Mutating a nanobody against a DUF6318 family protein

The surface this nanobody covers runs from a helical face of its target, a DUF6318 family protein from Actinomyces bovis, across neighboring strands and loops to the end of the chain. It mixes aromatic and aliphatic side chains with polar ones, notably asparagine and glutamine. Every structure and binding effect described here is a computational prediction, not a measurement.

Target sequence: MDDNTPQGAAKSAQYFLKLYTYAFATGDTSQLAAMSDDECVFCNSVIGNVKQVHDPGGWADHWDFEIESTRYGKPENGEDYLIIEFTLTNPGTLLYQADGTSKQTDAEANQTLRISLAYASGRWTVRGGGNVK

Starting nanobody: QVQLVETGGGLVQAGGSLRLSCAASGSIFNINNVGWFRQAPGKEREFVATITWFPGITYYADSVKGRFTISRDNGKNMVYLQMHSLKPEDTAIYYCAAALYPAIGSAEEYDYWGQGTQVTVSS

In silico complex, binder last:
Amino acid sequence: MDDNTPQGAAKSAQYFLKLYTYAFATGDTSQLAAMSDDECVFCNSVIGNVKQVHDPGGWADHWDFEIESTRYGKPENGEDYLIIEFTLTNPGTLLYQADGTSKQTDAEANQTLRISLAYASGRWTVRGGGNVK
Amino acid sequence: QVQLVETGGGLVQAGGSLRLSCAASGSIFNINNVGWFRQAPGKEREFVATITWFPGITYYADSVKGRFTISRDNGKNMVYLQMHSLKPEDTAIYYCAAALYPAIGSAEEYDYWGQGTQVTVSS
């Protein structure tokens, strides 16, 4: 994942998704934050949502995003970042509250997620992300 | 830019049900929280419910817990508010709002707002 290639960027984006689900399961956002640009709005909103779950004593059961296809592209403006576009299924998870009650979240198929990454100092850093139509 | 359009408001008798819909359009990047707020005549705008993108975490105002359900269909860019056991006190203009950053019950945290849809609950 540390190769300065589209394949390296795609592996780094996949790893970011694993850190995403890990953070919701454990409350540990440190590795996700370390892989994220400080000005990444998407990254910071994920970190904040993890805190909203974990601070009162909740958590999510571990889940994995199911990646169905991957595309990549470069910006036309000559910038050094890559865009990785996943088509994925979110299978849902169980969300637990501090009192031990739980709720199953809905599964969502055929979702499109774009992640933008920049290569520097031998690794890919996530600069942004979001849903796309 | 994000545009939000609410539908599904109307007149309903107490004890009845309504389903509000919020359609999002335009460029939808970094929208993590979508919520519903309401404003009754002569009152401040108040929080109703919010839902996150993944894994779809929900939060509710105490006044609507157990009666209202927020949900979303990210494939259609739709957020719904299913309202049951409606009371005259639920009469208000209902607004859909979206936030770029984590947001729960504070209206100041929401970046994009719809025009609102009227819900009127008769006794």
């Amino acid at each position: 994942m540390d190769d300065n290639t589209p394949q390296g960027a795609a592996k780094s984006a996949q790893y970011f998704l694993k850190l995403y689900t890990y953070a919701f399961a454990t409350g540990d956002t440190s590795q996700l934050a370390a892989m994220s640009d400080d000005e990444c709005v998407f990254c910071n909103s994920v970190i904040g949502n993890v805190k909203q779950v974990h601070d009162p004593g909740g958590w999510a059961d571990h889940w994995d995003f199911e990646i169905e296809s991957t595309r990549y592209g470069k910006p036309e403006n000559g910038e050094d970042y890559l865009i990785i576009e996943f088509t994925l299924t979110n299978p849902g998870t169980l969300l637990y509250q501090a009192d031990g009650t739980s709720k199953q979240t809905d599964a969502e198929a055929n979702q499109t997620l774009r992640i933008s990454l920049a290569y520097a100092s031998g690794r890919w850093t996530v600069r942004g992300g979001g849903n796309v139509k | 830019q994000v545009q939000l359009v609410e539908t599904g408001g109307g007149l309903v008798q107490a004890g009845g049900s309504l389903r509000l819909s919020c359609a999002a359009s335009g460029s939808i990047f970094n929208i993590n929280n979508v919520g519903w707020f309401r404003q009754a005549p002569g009152k401040e705008r108040e929080f109703v419910a919010t839902i996150t993108w993944f894994p779809g975490i929900t939060y509710y105002a105490d006044s609507v817990k157990g009666r209202f359900t927020i949900s979303r269909d990210n494939g259609k860019n739709m957020v719904y508010l299913q309202m049951h056991s409606l009371k005259p006190e639920d009469t208000a203009i209902y607004y859909c709002a979206a936030a770029l950053y984590p947001a729960i019950g504070s209206a100041e945290e929401y970046d994009y707002w719809g025009q609102g849809t009227q819900v009127t609950v008769s006794s």

Numbering is sequential along each chain and follows no antibody scheme. The binder makes contact mainly through its three variable loops, CDR1, CDR2 and CDR3. Each trial mutates the current lead, initially the starting nanobody, and is compared with it.

Trial 1. Tyr101→Trp changes a CDR3 residue that rests against the target's helical Val41. The variant is predicted to be strongly affinity-lowering. It has no reliable modelled position on the target, so its contacts cannot be read. The larger indole may fit this helix less well than tyrosine does.

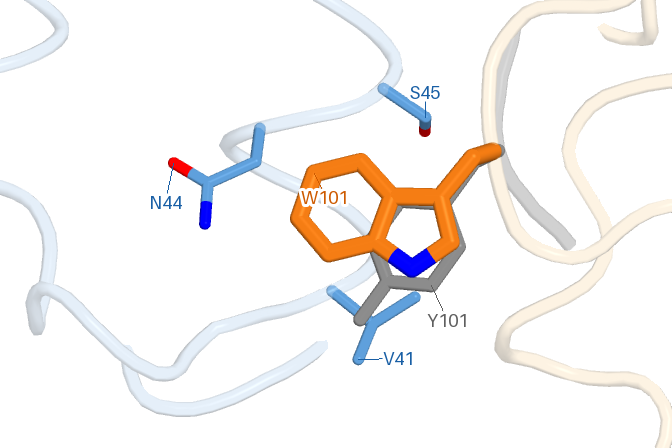
Tyr101→Trp near Val41, Asn44 and Ser45, with the old side chain gray, the new one orange and target residues blue. Throughout, dashed lines are the polar contacts of just the one model drawn; the discussion ignores those that don't recur across predictions.

Trial 2. Phe29→Asn replaces a CDR1 ring that lies against the target's Val132. Upon this mutation, the complex is predicted to form less readily. The binding geometry becomes uncertain; a small polar amide is probably a poor substitute for a ring that covers a hydrophobic valine.

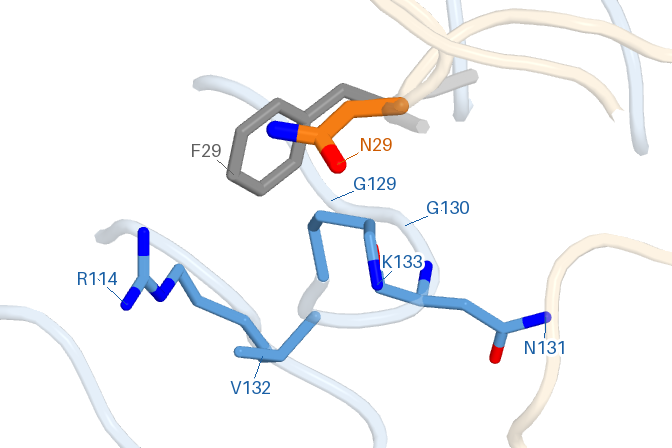
Phe29→Asn near target Arg114, Asn131 and Val132.

Trial 3. Asn32→Phe alters a CDR1 residue that touches and hydrogen-bonds to the target's Ser45. It is predicted to be neutral for binding. The ring finds no lasting partner, while binder Trp53 gains contact with target Tyr20, perhaps offsetting the lost bond. The current lead is unchanged.

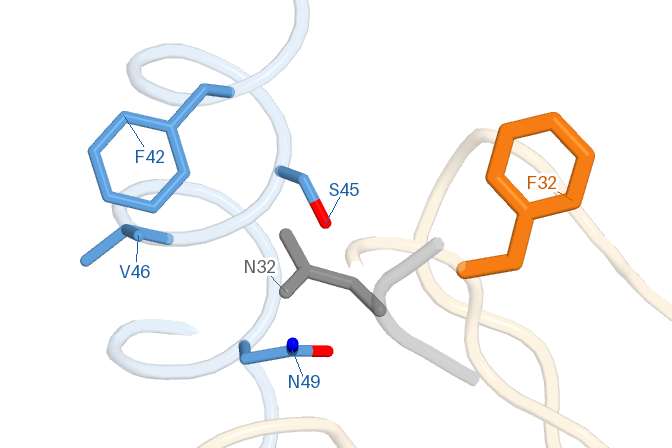
Asn32→Phe near target Phe42, Ser45 and Asn49.

Trial 4. Thr52→Leu mutates a CDR2 residue lying against the target's helical Asn49. The variant is computed to be affinity-lowering, and no dependable arrangement of the complex emerges. Leucine is longer and lacks a hydroxyl, so it may crowd this polar neighbor.

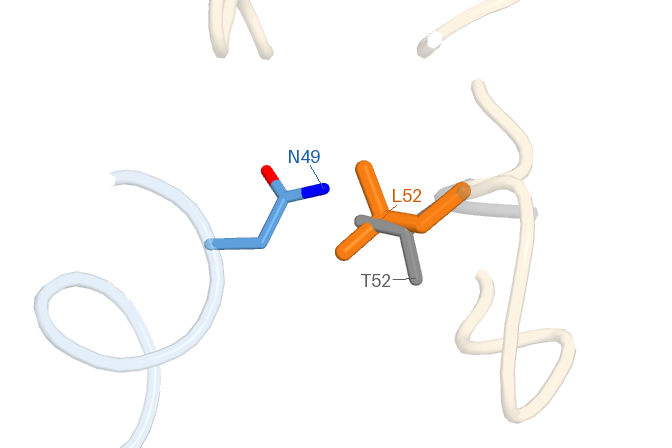
Thr52→Leu beside target Asn49.

Trial 5. Ile104→Met changes the CDR3 side chain that meets the target's Gln52. With it, the complex is expected to form less readily. The nanobody's placement is unresolved, leaving no contacts to explain why this modest hydrophobic exchange costs anything.

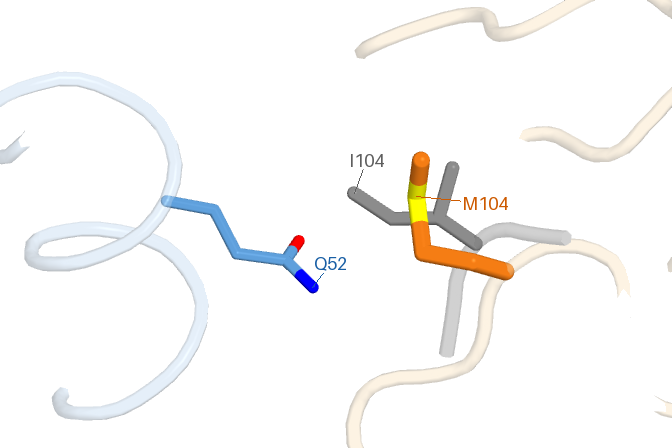
Ile104→Met beside target Gln52.

Trial 6. Leu100→Trp + Tyr101→Ile changes adjacent CDR3 residues: the leucine grazes the target's Val41 and Ser45, and the tyrosine rests on Val41. The pair is predicted to be highly unfavorable for binding, and yields no trustworthy complex. Shifting bulk along the loop may spoil its fit to the helix, but neither mutation can be blamed individually.

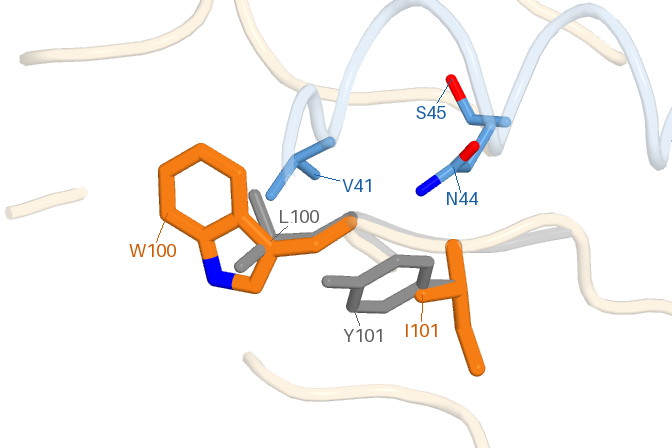
Leu100→Trp + Tyr101→Ile, overlaid on the earlier design's pose, near target Val41, Asn44 and Ser45.

Trial 7. Tyr101→Phe removes only the hydroxyl from the ring that contacts target Val41. The variant is predicted to be strongly affinity-lowering, with no settled binding geometry. The hydroxyl therefore seems to matter, although the starting model shows no hydrogen bond from it to the target that would explain why.

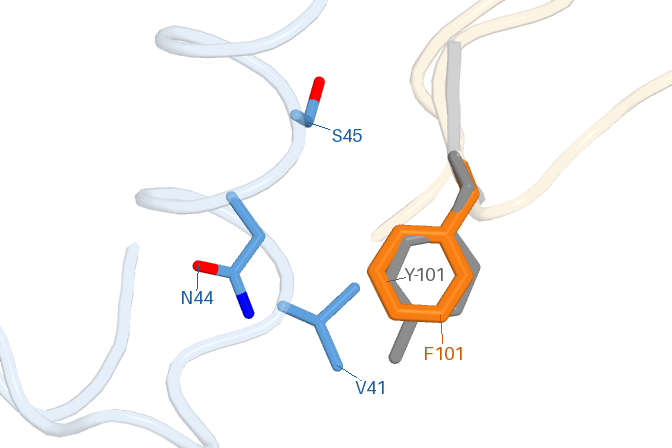
Tyr101→Phe near target Val41, Asn44 and Ser45.

Trial 8. Thr58→Phe + Tyr59→Phe alters CDR2, where the threonine hydrogen-bonds to the target's Lys103 and the tyrosine brushes Gln52 and Val53. The complex is predicted to form far less readily, and cannot be modelled reliably. Losing a polar partner for the lysine is a plausible cause, but the two mutations are not separated.

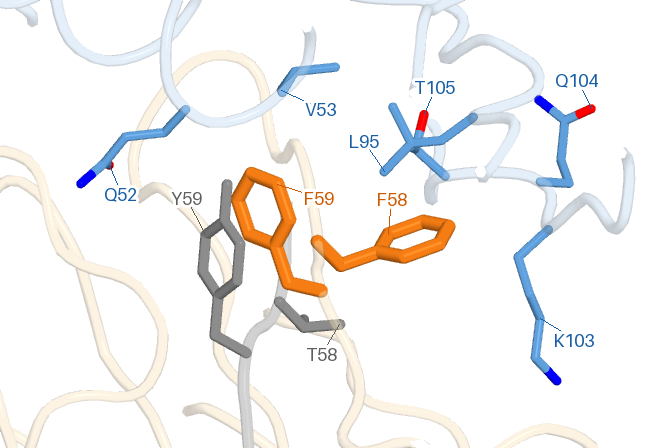
Thr58→Phe + Tyr59→Phe near target Gln52, Val53 and Lys103.

Trial 9. Ile28→Thr + Pro102→Val changes a CDR1 residue just within reach of target Asn131 and a CDR3 proline seated against target Ser45, Gly48 and Asn49. The combination is computed to be highly unfavorable for binding. Its position on the target is uncertain. Proline restrains a loop and can nestle where glycine leaves room on a helix, which valine may not reproduce, though either mutation could contribute.

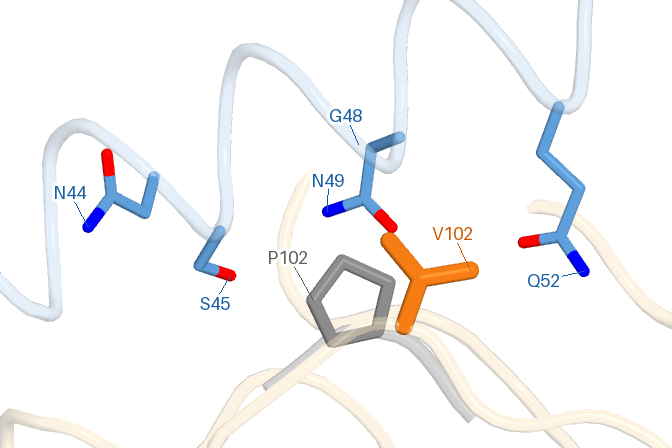
Pro102→Val near target Ser45, Gly48 and Asn49.

Trial 10. Ile28→Thr now comes alone, at the residue that skims target Asn131. The variant is predicted to be affinity-lowering, again without a dependable pose. So faint a contact does not explain the loss. The drop is smaller than in trial 9, suggesting that Pro102→Val adds a cost there.

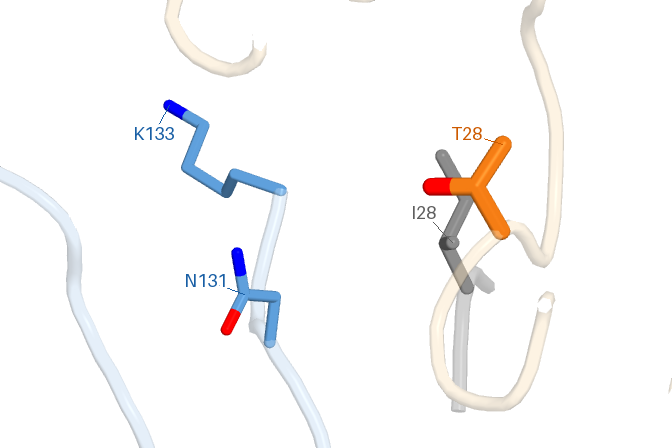
Ile28→Thr near target Asn131 and Lys133.

Trial 11. Phe54→Val shrinks a CDR2 residue that touches the target's Tyr20, Phe65, Asn90, Glu108 and Gln111, and hydrogen-bonds to Tyr20 through the backbone. Upon this mutation, the complex is predicted to form far more readily, and the variant becomes the current lead. Valine keeps the backbone bond and lies against target Trp63, Phe65 and Asn90. Binder Trp53 reaches target Tyr20, and framework Asn74 bonds to target Gln111. The smaller side chain probably lets the loop seat better, even though binder Asp73 now approaches the target's similarly charged Glu108.

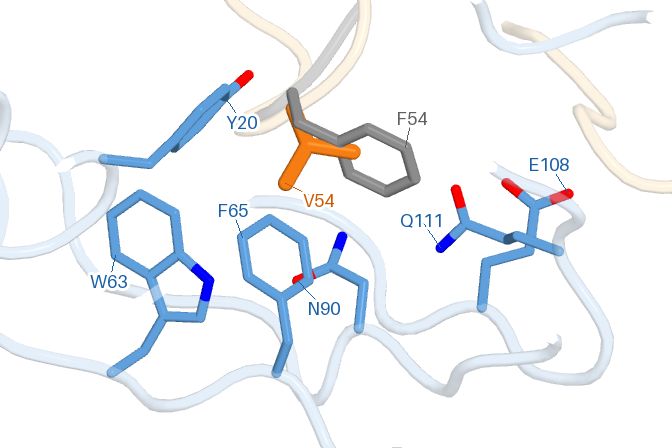
Phe54→Val among target Tyr20, Trp63, Phe65, Asn90 and Gln111.

Trial 12. Ile31→Gln + Tyr101→Trp pairs a CDR1 residue that grazes target Asn131 with the CDR3 tyrosine on target Val41. Together they are predicted to be unfavorable for binding. The glutamine meets the target's Phe42, Leu113 and Gly130, while the tryptophan lies on Asn44 instead of Val41. Trial 1 makes the tryptophan suspect, but an amide among hydrophobic neighbors could also be costly.

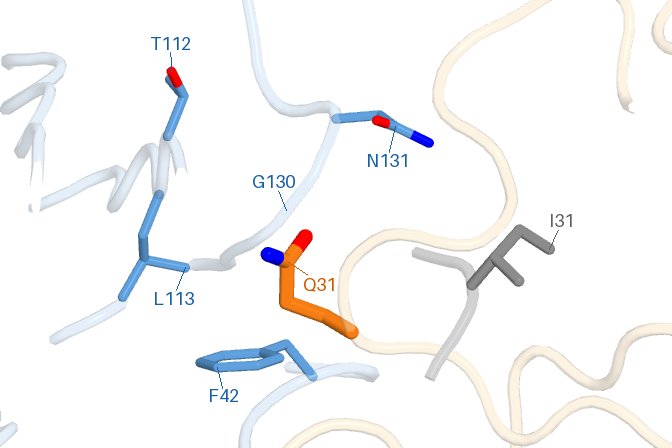
Ile31→Gln near target Phe42, Leu113 and Gly130, with the old binder overlaid on the new pose.

Trial 13. Val54→Asn puts an amide in place of the valine that contacts target Trp63, Phe65 and Asn90 and makes the backbone bond to Tyr20. The variant is computed to be affinity-preserving. Asparagine retains that bond and the Phe65 contact, and adds hydrogen bonds to target Asn90 and Gln111. Elsewhere, gains and losses mix: binder Trp53 forms a backbone bond to target Tyr20, while binder Ile57 leaves target Val53. Polar bonding apparently balances the lost hydrophobic contact, and the current lead keeps valine.

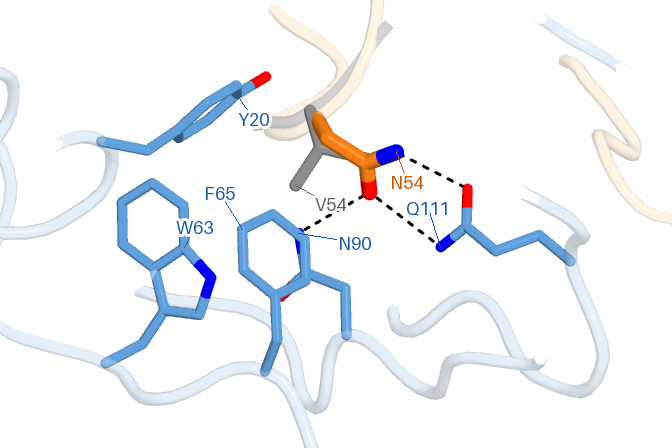
Val54→Asn among target Tyr20, Phe65, Asn90 and Gln111.

Trial 14. Val54→Asn + Ile104→Arg combines that same exchange, beside target Trp63, Phe65 and Asn90, with replacement of the isoleucine on target Gln52. The complex is predicted to form more readily, and both mutations enter the current lead. Asn54 bonds as in trial 13, where alone it makes little difference, so arginine appears to supply the gain. Yet it holds no steady contact with the target. Binder Pro102 shifts from target Ser45 toward Gln52, and binder Thr58 loses its bond to target Lys103; these changes do not clearly explain the benefit.

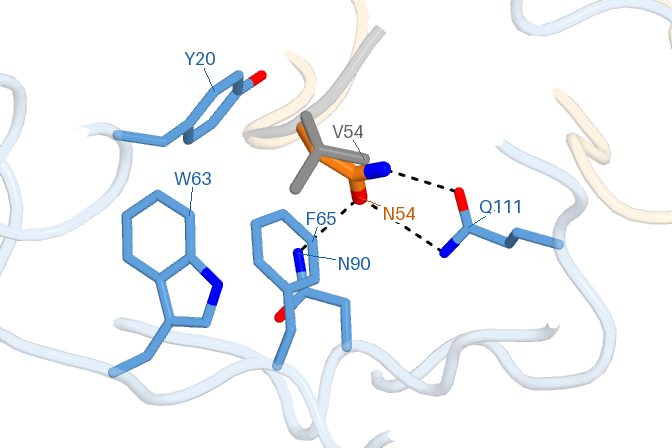
Val54→Asn with target Tyr20, Trp63, Phe65, Asn90 and Gln111.

Trial 15. Ile28→Phe + Pro55→Gly changes a CDR1 residue now skimming target Gly129 and Gly130, and a CDR2 proline set against target Phe24, Trp63 and Leu95. The pair is expected to be highly unfavorable for binding, and gives no credible docking arrangement. Glycine would leave that hydrophobic patch uncovered and loosen the loop, though the added ring may share responsibility.

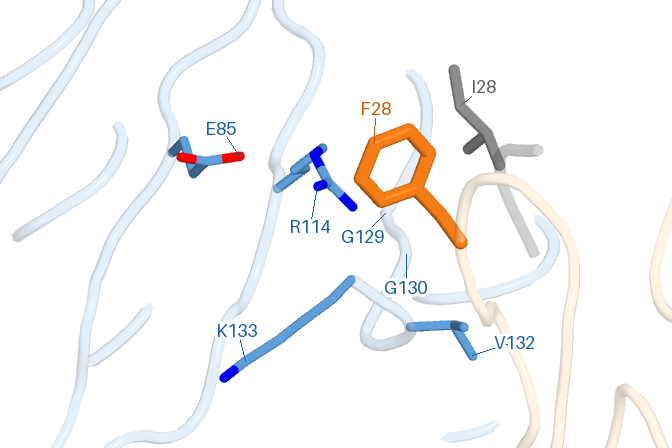
Ile28→Phe, overlaid on the earlier design's pose, near target Arg114, Gly129 and Gly130.

Trial 16. Asn30→Phe mutates a CDR1 residue that, in the current lead, touches the target's Phe42. The variant is predicted to be affinity-enhancing and is carried forward. The ring contacts target Phe42, Ser45 and Asn131, probably covering the aromatic Phe42 better than an amide can. Binder Ile28 reaches target Arg114, and binder Asn32 and Thr58 gain hydrogen bonds to target Asn49 and Lys103, respectively, although binder Trp53 loses its backbone bond to target Tyr20.

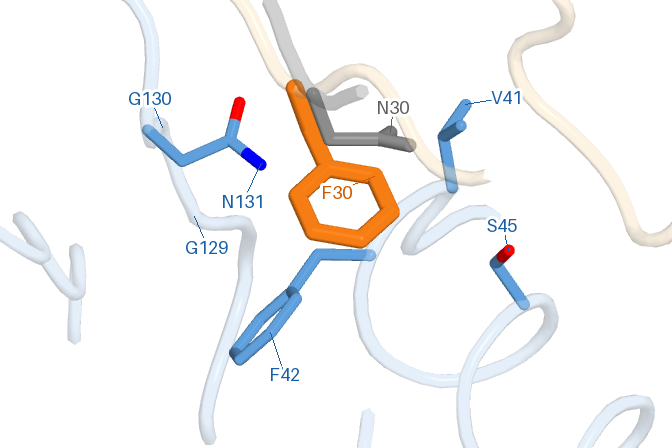
Asn30→Phe near target Phe42, Ser45 and Asn131.

Trial 17. Tyr101→Leu + Ala103→Gly alters CDR3, where the tyrosine lies on target Val41 and Ser45 and the alanine brushes Gln52. With both mutations, the complex is predicted to form less readily. Leucine touches target Asn44 and Ser45 but gives up Val41, while glycine remains marginal to Gln52. This fits a preference for tyrosine, although glycine's flexibility may also contribute.

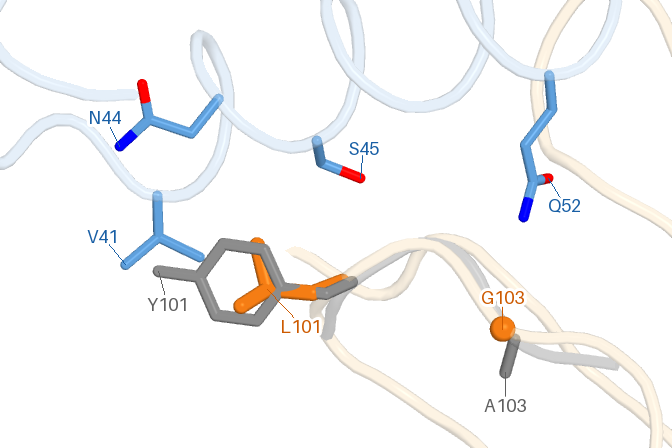
Tyr101→Leu + Ala103→Gly near target Val41, Asn44, Ser45 and Gln52.

Trial 18. Tyr59→Val shortens a CDR2 residue in glancing contact with target Gln52. It is predicted to be neutral for binding and is not retained. Valine is equally peripheral; binder Arg104 gains contact with target Gln52, while binder Pro102 leaves target Asn49. This tolerance hints that Thr58→Phe is the costlier mutation in trial 8.

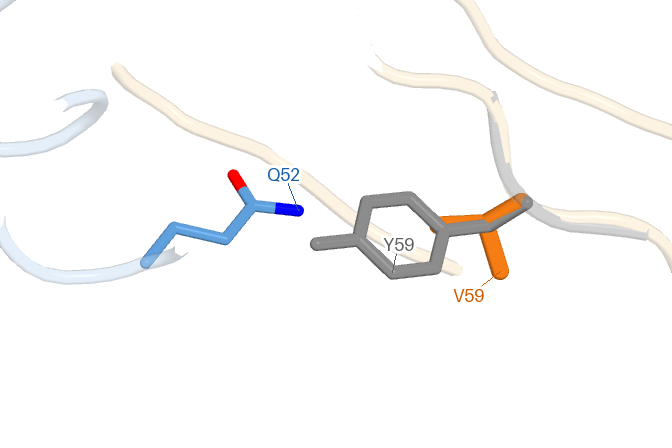
Tyr59→Val beside target Gln52.

The best design overall is the lead from trial 16, carrying Asn30→Phe + Phe54→Asn + Ile104→Arg. Its interface is modelled with confidence, and it is predicted to bind far better than the starting nanobody.

Final nanobody: QVQLVETGGGLVQAGGSLRLSCAASGSIFFINNVGWFRQAPGKEREFVATITWNPGITYYADSVKGRFTISRDNGKNMVYLQMHSLKPEDTAIYYCAAALYPARGSAEEYDYWGQGTQVTVSS

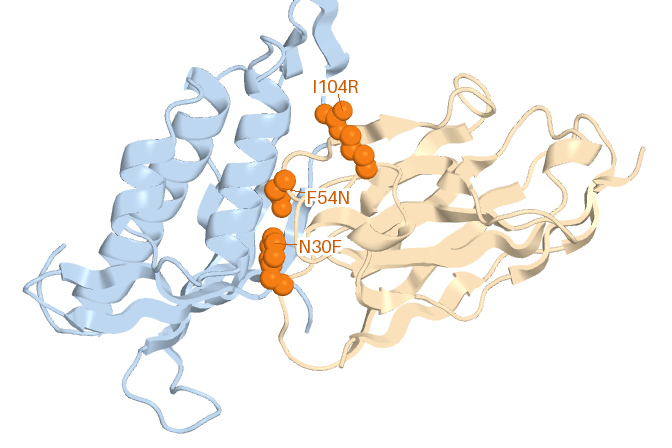
The final complex, with the target pale blue, the binder pale orange and side chains that differ from the start as orange spheres.

In CDR2, the predictions favor a compact residue at binder position 54, either valine or an asparagine that bonds to target Asn90 and Gln111, with the backbone bond to Tyr20 preserved. Around it, binder Trp53 covers target Tyr20 and Leu113, Pro55 covers target Phe24, Trp63 and Leu95, and threonines at binder positions 52 and 58 meet target Asn49 and Lys103.

In CDR1, they favor phenylalanine at 30, against target Phe42, and keeping Ile28 and Phe29 near the target's final residues. In CDR3, they favor Tyr101 on target Val41 and Ser45, probably Pro102 over target Gly48, and arginine at 104, for reasons the contacts leave open. Binder positions 32 and 59 tolerate the single mutations tried there.

The predictions argue against a bulky ring at 54, leucine at 52, methionine at 104 and replacing Tyr101, even with phenylalanine. They also caution against disturbing Pro55, Thr58 or Pro102, though that evidence comes only from paired mutations.